Editing a minibinder against a DUF695 protein

The target is a DUF695 domain-containing protein from Bacteroidota.

Target sequence: MEKSIKIIRNPYEEPYHINLIFKAYNGESSGQLEIYDNAEQLKKLADILEDFPFNSKRTFLWELGSENPKDNFAFYFKCEFSLIKHSSECVIGIRLNNNREGIEKSISEFNIKCYPAEFNKLGQLFREFSKLEKETLTWNGLEGKVE

Starting binder sequence: MEDREFDLEVRDDSDDDDRERRVRVKVKGEKVVVKFKLPDGKKAKLNLRRHKGNLFPPPGGVSPEISEKFAQNIMVEVAKALGLKLPNVDFHRA

Co-folded model of the target and the binder:
Amino acid sequence: MEKSIKIIRNPYEEPYHINLIFKAYNGESSGQLEIYDNAEQLKKLADILEDFPFNSKRTFLWELGSENPKDNFAFYFKCEFSLIKHSSECVIGIRLNNNREGIEKSISEFNIKCYPAEFNKLGQLFREFSKLEKETLTWNGLEGKVE
Amino acid sequence: MEDREFDLEVRDDSDDDDRERRVRVKVKGEKVVVKFKLPDGKKAKLNLRRHKGNLFPPPGGVSPEISEKFAQNIMVEVAKALGLKLPNVDFHRA
């Protein structure tokens, strides 16, 4: 079964801010979350992933918001890219929390296993997406597009 | 959207004097303007936006004379007062 990431961009006050709908699937579990970030984060993701792990990086954390109610954030988002120790395999660690209570509560937490070439492909997609010209990024490992 | 104007007390722990300072909040449509005095007596403001239930920081950045920590405290208190959430975007320095 195929893994996937899909990201939909809805411009708001670009190039300072960006609104994204982040969707992920690891072959068993799926989740989605609407997030806001500084638009420059897309270039940082491209910088790290395009030549991971050859850039001497073993991990990169894309983390937004907080689960602490005192902080009043709309969500918590974690997407961590890492190289598995003693392996040539990589993992994307994902936690998506809409910070709602009761019946509206939604938390998704799972991993996506990858090869380094698949991170490199995702980095290339983030590079193109970072131009803020297209609405959708899709990726399923070695294949993907921005359109 | 309802026009509103009100005052809030906001903790200012950006210097040795860790005190609360009064800010004036004016809401018109999507615009949320917060006015206050800096420790040296000079007037300052934050031009915020509300959008889709969130309170956004200024898109062009925050004046360097305004403490980042005080600006963050303002954002939290204003968001709570208006029933908004924070969308996790950092302040940019101008």
């Amino acid at each position: 079964m195929e893994k996937s990431i899909k990201i939909i961009r809805n411009p708001y006050e670009e190039p300072y801010h960006i609104n994204l709908i982040f969707k992920a699937y690891n072959g068993e579990s799926s989740g989605q979350l609407e997030i806001y970030d500084n638009a420059e984060q897309l270039k940082k993701l491209a910088d790290i992933l395009e030549d991971f792990p050859f850039n001497s990086k073993r991990t990169f954390l894309w983390e937004l918001g907080s689960e602490n109610p005192k902080d009043n954030f709309a969500f918590y988002f974690k997407c961590e890219f890492s190289l598995i120790k003693h392996s040539s395999e990589c993992v994307i660690g994902i936690r998506l929390n809409n910070n709602r209570e009761g019946i509206e509560k939604s938390i998704s937490e799972f991993n996506i296993k990858c090869y380094p070439a698949e991170f490199n492909k995702l980095g290339q997609l983030f590079r193109e997406f970072s131009k803020l010209e297209k609405e959708t990024l899709t990726w399923n490992g070695l294949e993907g597009k921005v359109e | 959207m309802e026009d509103r104007e009100f005052d809030l007390e906001v903790r200012d722990d950006s210097d040795d004097d860790d005190r609360e300072r009064r800010v004036r909040v004016k809401v018109k449509g999507e615009k949320v303007v917060v006015k206050f005095k800096l420790p040296d007596g000079k007037k300052a403001k934050l031009n915020l936006r509300r959008h889709k239930g969130n309170l956004f920081p200024p898109p062009g950045g925050v004046s360097p004379e305004i403490s980042e920590k005080f600006a963050q405290n303002i954002m939290v208190e204003v968001a709570k007062a208006l029933g908004l959430k924070l969308p996790n975007v950092d302040f940019h320095r101008a």

All structures and binding effects described here come from computational prediction, not from measurement.

Q: The starting design is the current lead. What does L86->M, in the binder's sixth strand, do to it?

A: The edit is predicted to be harmful and is dropped. Methionine keeps leucine's backbone hydrogen bonds with target N72 and A74 and its packing against target F73, and also leans on N72. These contacts do not explain the decline.

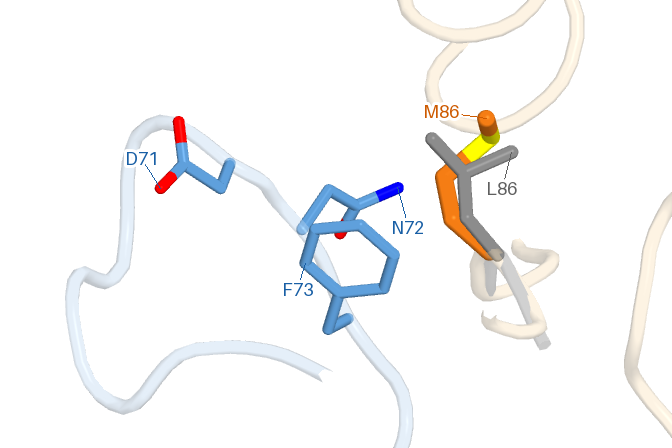
Binder edit L86->M, with the old side chain in gray, the new one in orange, and target D71, N72 and F73 in blue. In every panel, a dashed line is a polar contact in that particular model; the description keeps to bonds found in a majority of the models.

Q: How does L84->F, in the binder loop before that strand, fare?

A: The variant is a poorer predicted binder, so leucine stays. Both residues hydrogen-bond to target N72 through their backbone. The ring finds no new partner on the target, so it may add bulk for no return.

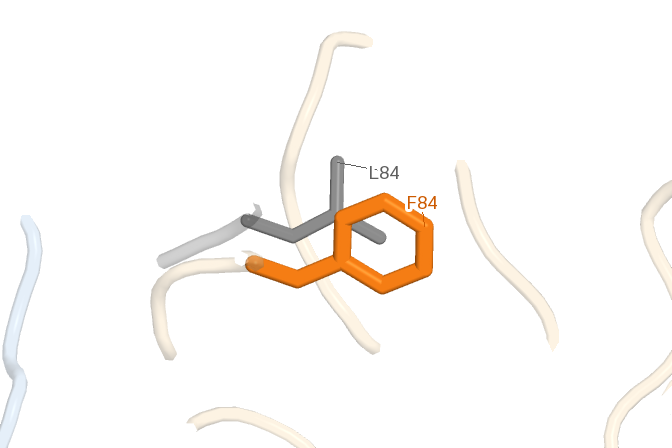
Binder edit L84->F, with no target residue near enough to draw.

Q: What follows from A79->S, in the binder's first helix?

A: This variant is superior by the score and becomes the current lead. Alanine only grazes target N72, whereas serine hydrogen-bonds to it, and a small hydroxyl plausibly suits this polar loop residue. Other shifts may also matter. The backbone of binder P57 gains a hydrogen bond to target H17, binder N88 loses one to target G65, and binder V89 leaves target Y36 and D37.

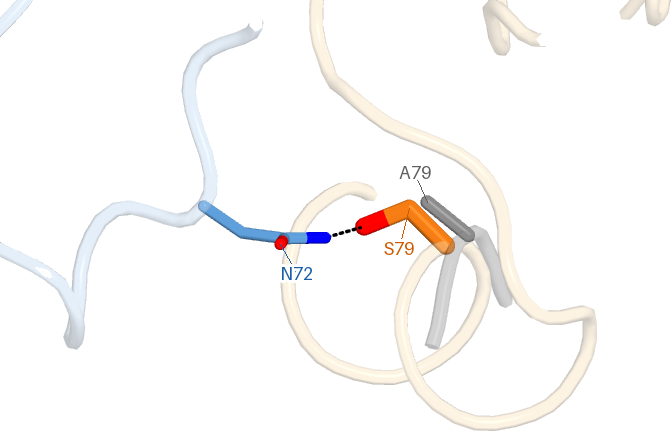
Binder edit A79->S beside target N72.

Q: With binder S79 in place, what is the effect of L86->A in the sixth strand?

A: It is expected to reduce affinity greatly and is rejected. The backbone bonds to target N72 and A74 survive, as does contact with target F73, but packing on N72 goes. Binder F56 and P57 also lose contacts with target H17. A methyl group probably fills too little of the space that leucine occupies.

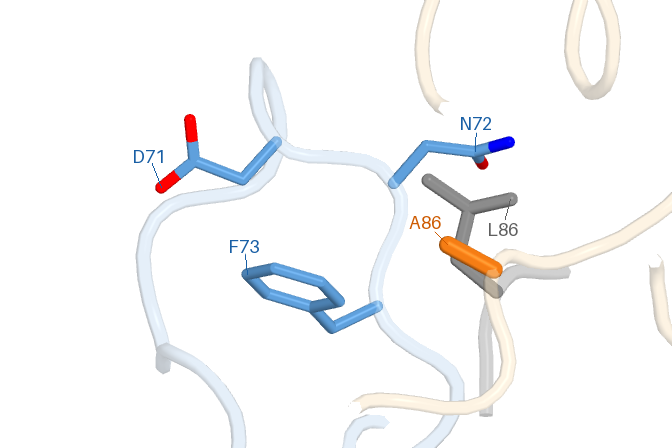
Binder edit L86->A with target D71, N72 and F73.

Q: What happens when F56->Y, in the binder's fifth strand, joins S79->T and K80->V in its helix?

A: The variant is far inferior by the score and is discarded. In the current lead, binder F56 rests against target Y12, H17 and Y36, binder S79 bonds to target N72, and binder K80 bonds to the backbone of target K70 while lying against N72. The variant cannot be placed reliably on the target, so its contacts are unknown and no single edit can be blamed.

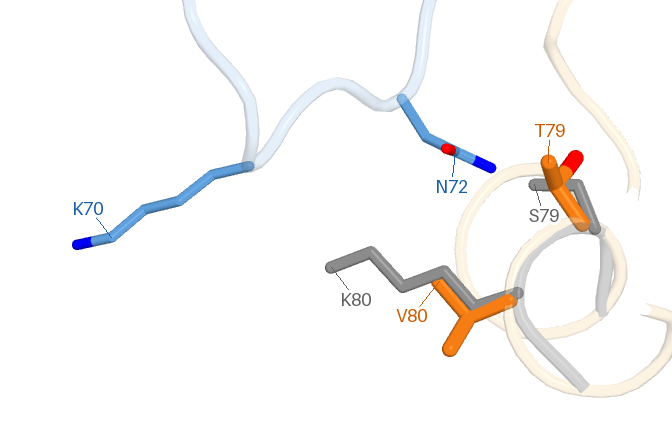
Binder edits K80->V and S79->T, overlaid on the earlier design's pose, with target K70 and N72.

Q: How does A94->S, at the binder's C-terminus, compare?

A: It is predicted to be harmless but no help, and is not kept. Neither residue holds a lasting contact with the target. A hydrogen bond appears between binder H92 and target N38, without evident benefit.

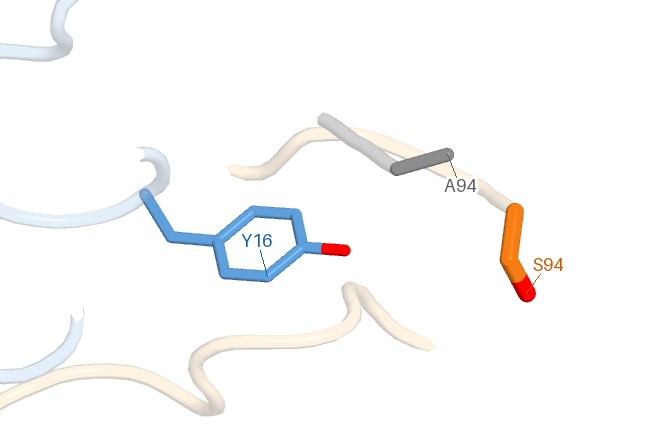
Binder edit A94->S with target Y16.

Q: What comes of combining the binder's helix edit K80->Y, strand edit L86->Y and loop edit N88->T?

A: The result is a much poorer predicted binder, and the current lead stands. Binder K80 and L86 both lie against target N72 beforehand, while binder N88 brushes target Y36, L64 and F73. Two large rings might crowd the area around N72, but with no trustworthy model of the new complex this is a guess.

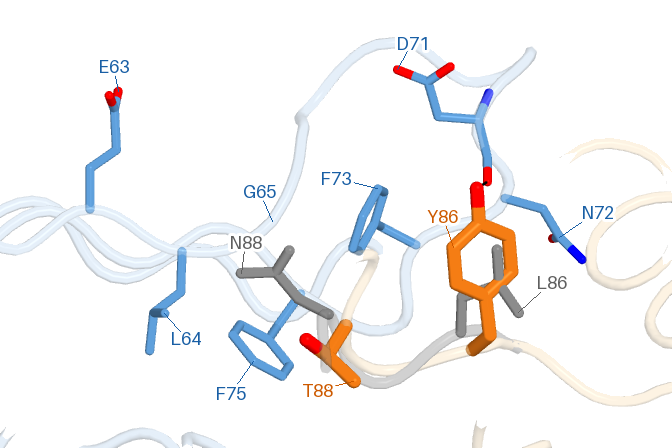
Binder edits L86->Y and N88->T with target L64, G65, N72 and F73 among the residues drawn.

Q: What about K80->E and L86->E, together with R93->W in the binder's tail?

A: The set is predicted to be very harmful and is dropped. No dependable binding arrangement emerges. Binder R93 has no stable contact to lose, whereas the glutamates replace a positive and a nonpolar side chain near target D71. Charge repulsion is plausible, though untested by any single edit.

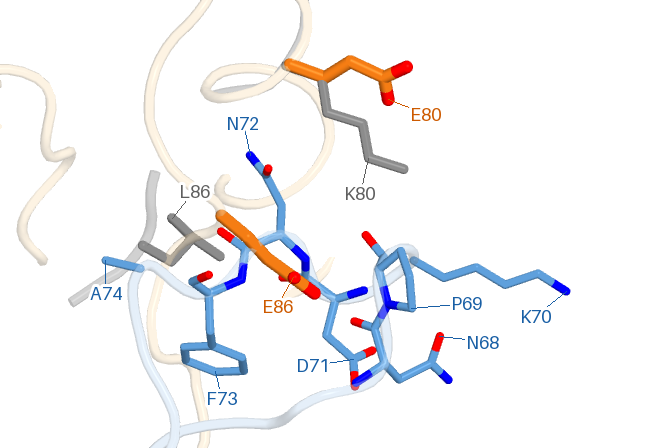
Binder edits L86->E and K80->E, overlaid on the earlier design's pose, near target K70, D71, N72 and F73.

Q: How does the binder respond to R49->H in its fourth strand, plus the loop edits P57->V and N88->V?

A: Affinity is expected to fall sharply, so none is kept. In the current lead, binder R49 forms a salt bridge with target E13, binder P57 meets target H17, and binder N88 makes only glancing contact. A shorter, mostly neutral histidine would probably lose the salt bridge, but the variant's placement is too uncertain to assign a cause.

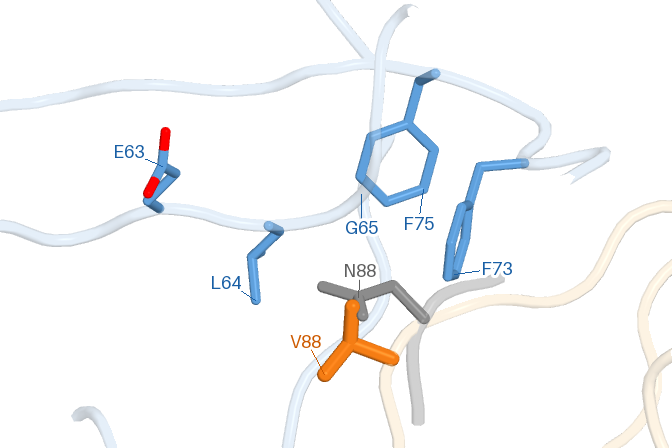
Binder edit N88->V with target E63, L64, G65, F73 and F75.

Q: What does L86->I do in the binder's sixth strand?

A: The variant is about level by the score, and leucine stays. Isoleucine gives up packing on target N72 but preserves both backbone bonds and the contact with target F73. Set beside methionine and alanine, this suggests a preference for a branched nonpolar side chain of leucine's size.

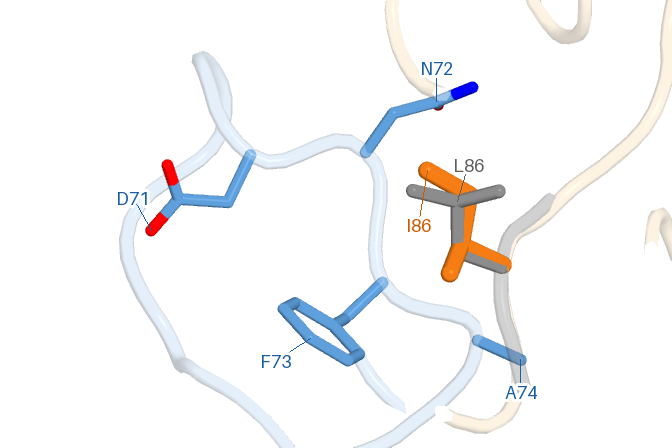
Binder edit L86->I with target D71, N72, F73 and A74.

Q: What results from the binder's strand edits F56->L and L86->F with the loop edit L84->G?

A: This is a far poorer predicted binder and is set aside. Binder positions 84 and 86 keep their contacts, but L56 reaches only target Y12 and Y36. Target H17 loses binder residues 56 and 57, and target Y16 loses binder P59. New contacts, including a hydrogen bond from binder H51 to target Y36, apparently do not compensate. Each edit's share is unclear.

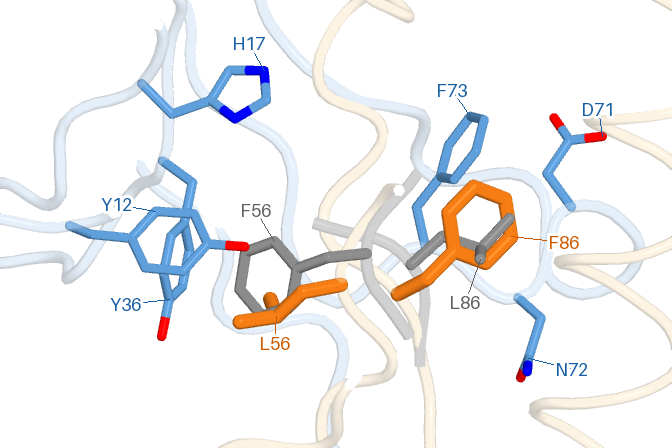
Binder edits L86->F and F56->L with target Y12, H17, Y36, D71, N72 and F73.

Q: How does N88->I, in the loop after the binder's sixth strand, perform?

A: It is expected to leave affinity about unchanged and is not adopted. Isoleucine trades asparagine's light touches for packing against target H17 and Y36, while binder P57 loses its backbone bond to H17. The gain and loss may cancel.

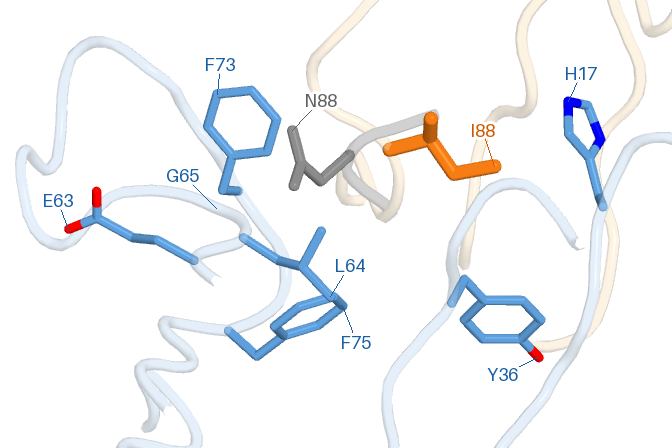
Binder edit N88->I with target residues including H17, Y36, L64 and F73.

Q: What is the effect of P87->D, in the binder's sixth strand?

A: The edit is predicted to be strongly harmful and is rejected. Proline sits against target Y36, and aspartate touches both Y36 and target F75. Despite the added contact, shielding a charge from water between aromatic rings is likely to be costly.

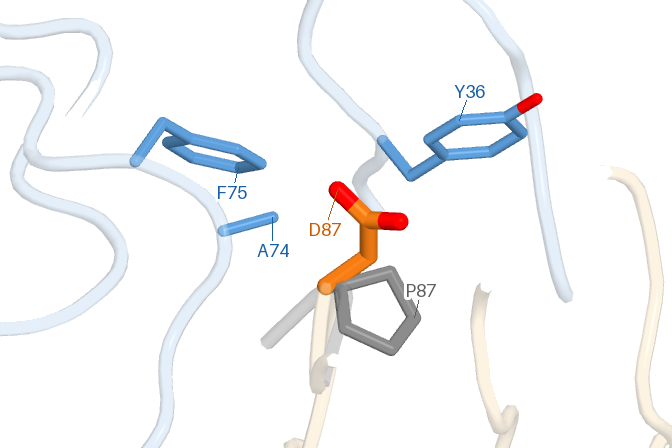
Binder edit P87->D with target Y36, A74 and F75.

Q: What does F56->L, in the binder's fifth strand, do alone?

A: It is inferior by the score, so phenylalanine remains. Of target Y12, H17 and Y36, leucine retains only Y12. Binder P57 and P59 also come away from target H17 and Y16, respectively, although binder V89 regains target Y36 and D37. The broad ring seems to span this aromatic patch and support the adjoining binder loop better than leucine does.

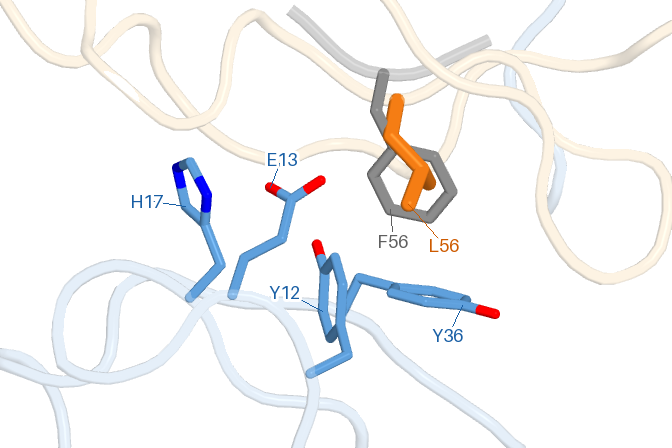
Binder edit F56->L with target Y12, E13, H17 and Y36.

Q: How does A94->V, at the end of the binder's tail, turn out?

A: The edit is predicted to be neutral and is not carried forward. Valine, like alanine, makes no persistent contact with the target, which fits the lack of effect.

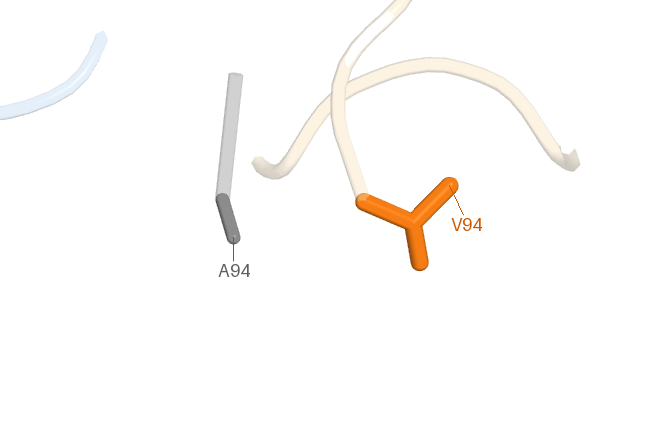
Binder edit A94->V, with the old binder overlaid on the new pose and no target residue near enough to draw.

Q: What happens with P87->I in the binder's sixth strand, plus R93->A and A94->Y in its tail?

A: Together they are expected to enhance affinity, and the variant becomes the current lead. Isoleucine lies against target Y36 as proline did, and neither tail position engages the target steadily before or after. Binder P57 and K85 stop packing against target H17 and N72, respectively. Isoleucine may suit the aromatic surface better, but the contacts show no clear gain and no variant isolates that edit.

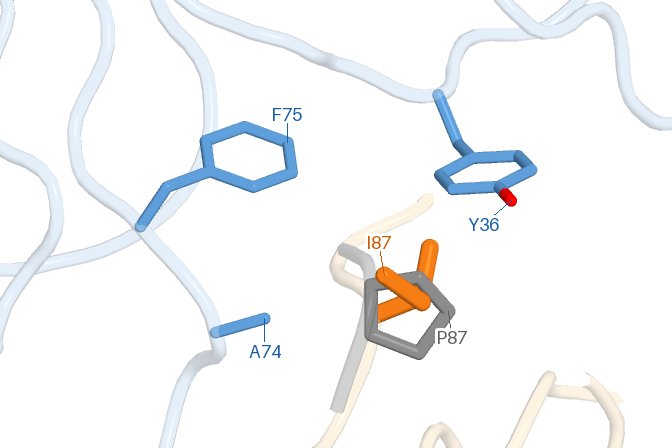
Binder edit P87->I with target Y36, A74 and F75.

Q: From this current lead, what do the binder's strand edits F56->L, L86->Y and I87->K produce?

A: The variant is markedly inferior by the score and is discarded. The replaced side chains cover target Y12, H17, Y36 and F73, and the new complex cannot be modelled with confidence. F56->L is already unfavorable alone, and lysine would bring a charge to target Y36 as aspartate did, but the contributions cannot be separated.

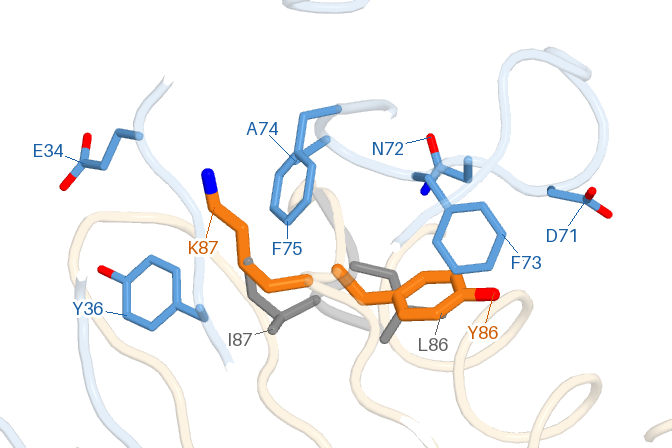
Binder edits L86->Y and I87->K with target residues including Y36, N72, F73 and F75.

The best design overall carries A79->S, P87->I, R93->A and A94->Y. It is a far better predicted binder than the start, and its interface is modelled with confidence.

Final binder sequence: MEDREFDLEVRDDSDDDDRERRVRVKVKGEKVVVKFKLPDGKKAKLNLRRHKGNLFPPPGGVSPEISEKFAQNIMVEVSKALGLKLINVDFHAY

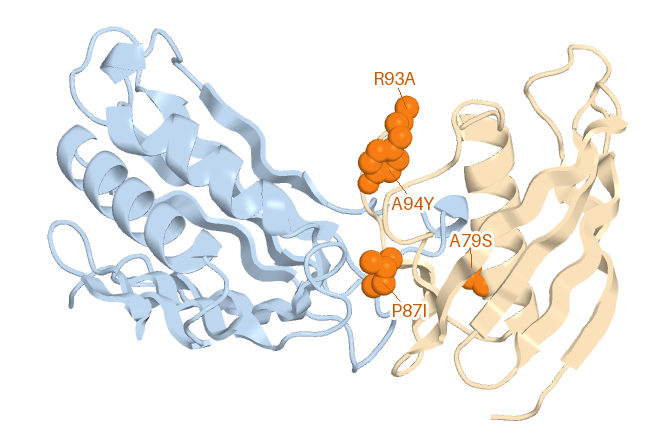
The final complex, with the target in pale blue, the binder in pale orange, and side chains that differ from the start as orange spheres.

Against this target, the predictions favor a binder strand that pairs its backbone with target N72 and A74 and sets leucine or isoleucine at binder position 86 against target F73. They favor serine at binder position 79 to hydrogen-bond with target N72, which binder K80, L84 and K85 also contact. Target Y12, H17 and Y36 are best served by binder F56, with an uncharged, nonpolar residue at binder position 87 also covering Y36. Binder R49 supplies a salt bridge to target E13, though its value is never tested alone.

The predictions disfavor alanine or methionine at binder position 86, leucine at 56, phenylalanine at 84 and aspartate at 87. Aromatic or acidic residues at 86, lysine at 87 and replacements of binder K80 also look risky, but appear only in combinations. The single edits tried at binder positions 88 and 94 make little predicted difference.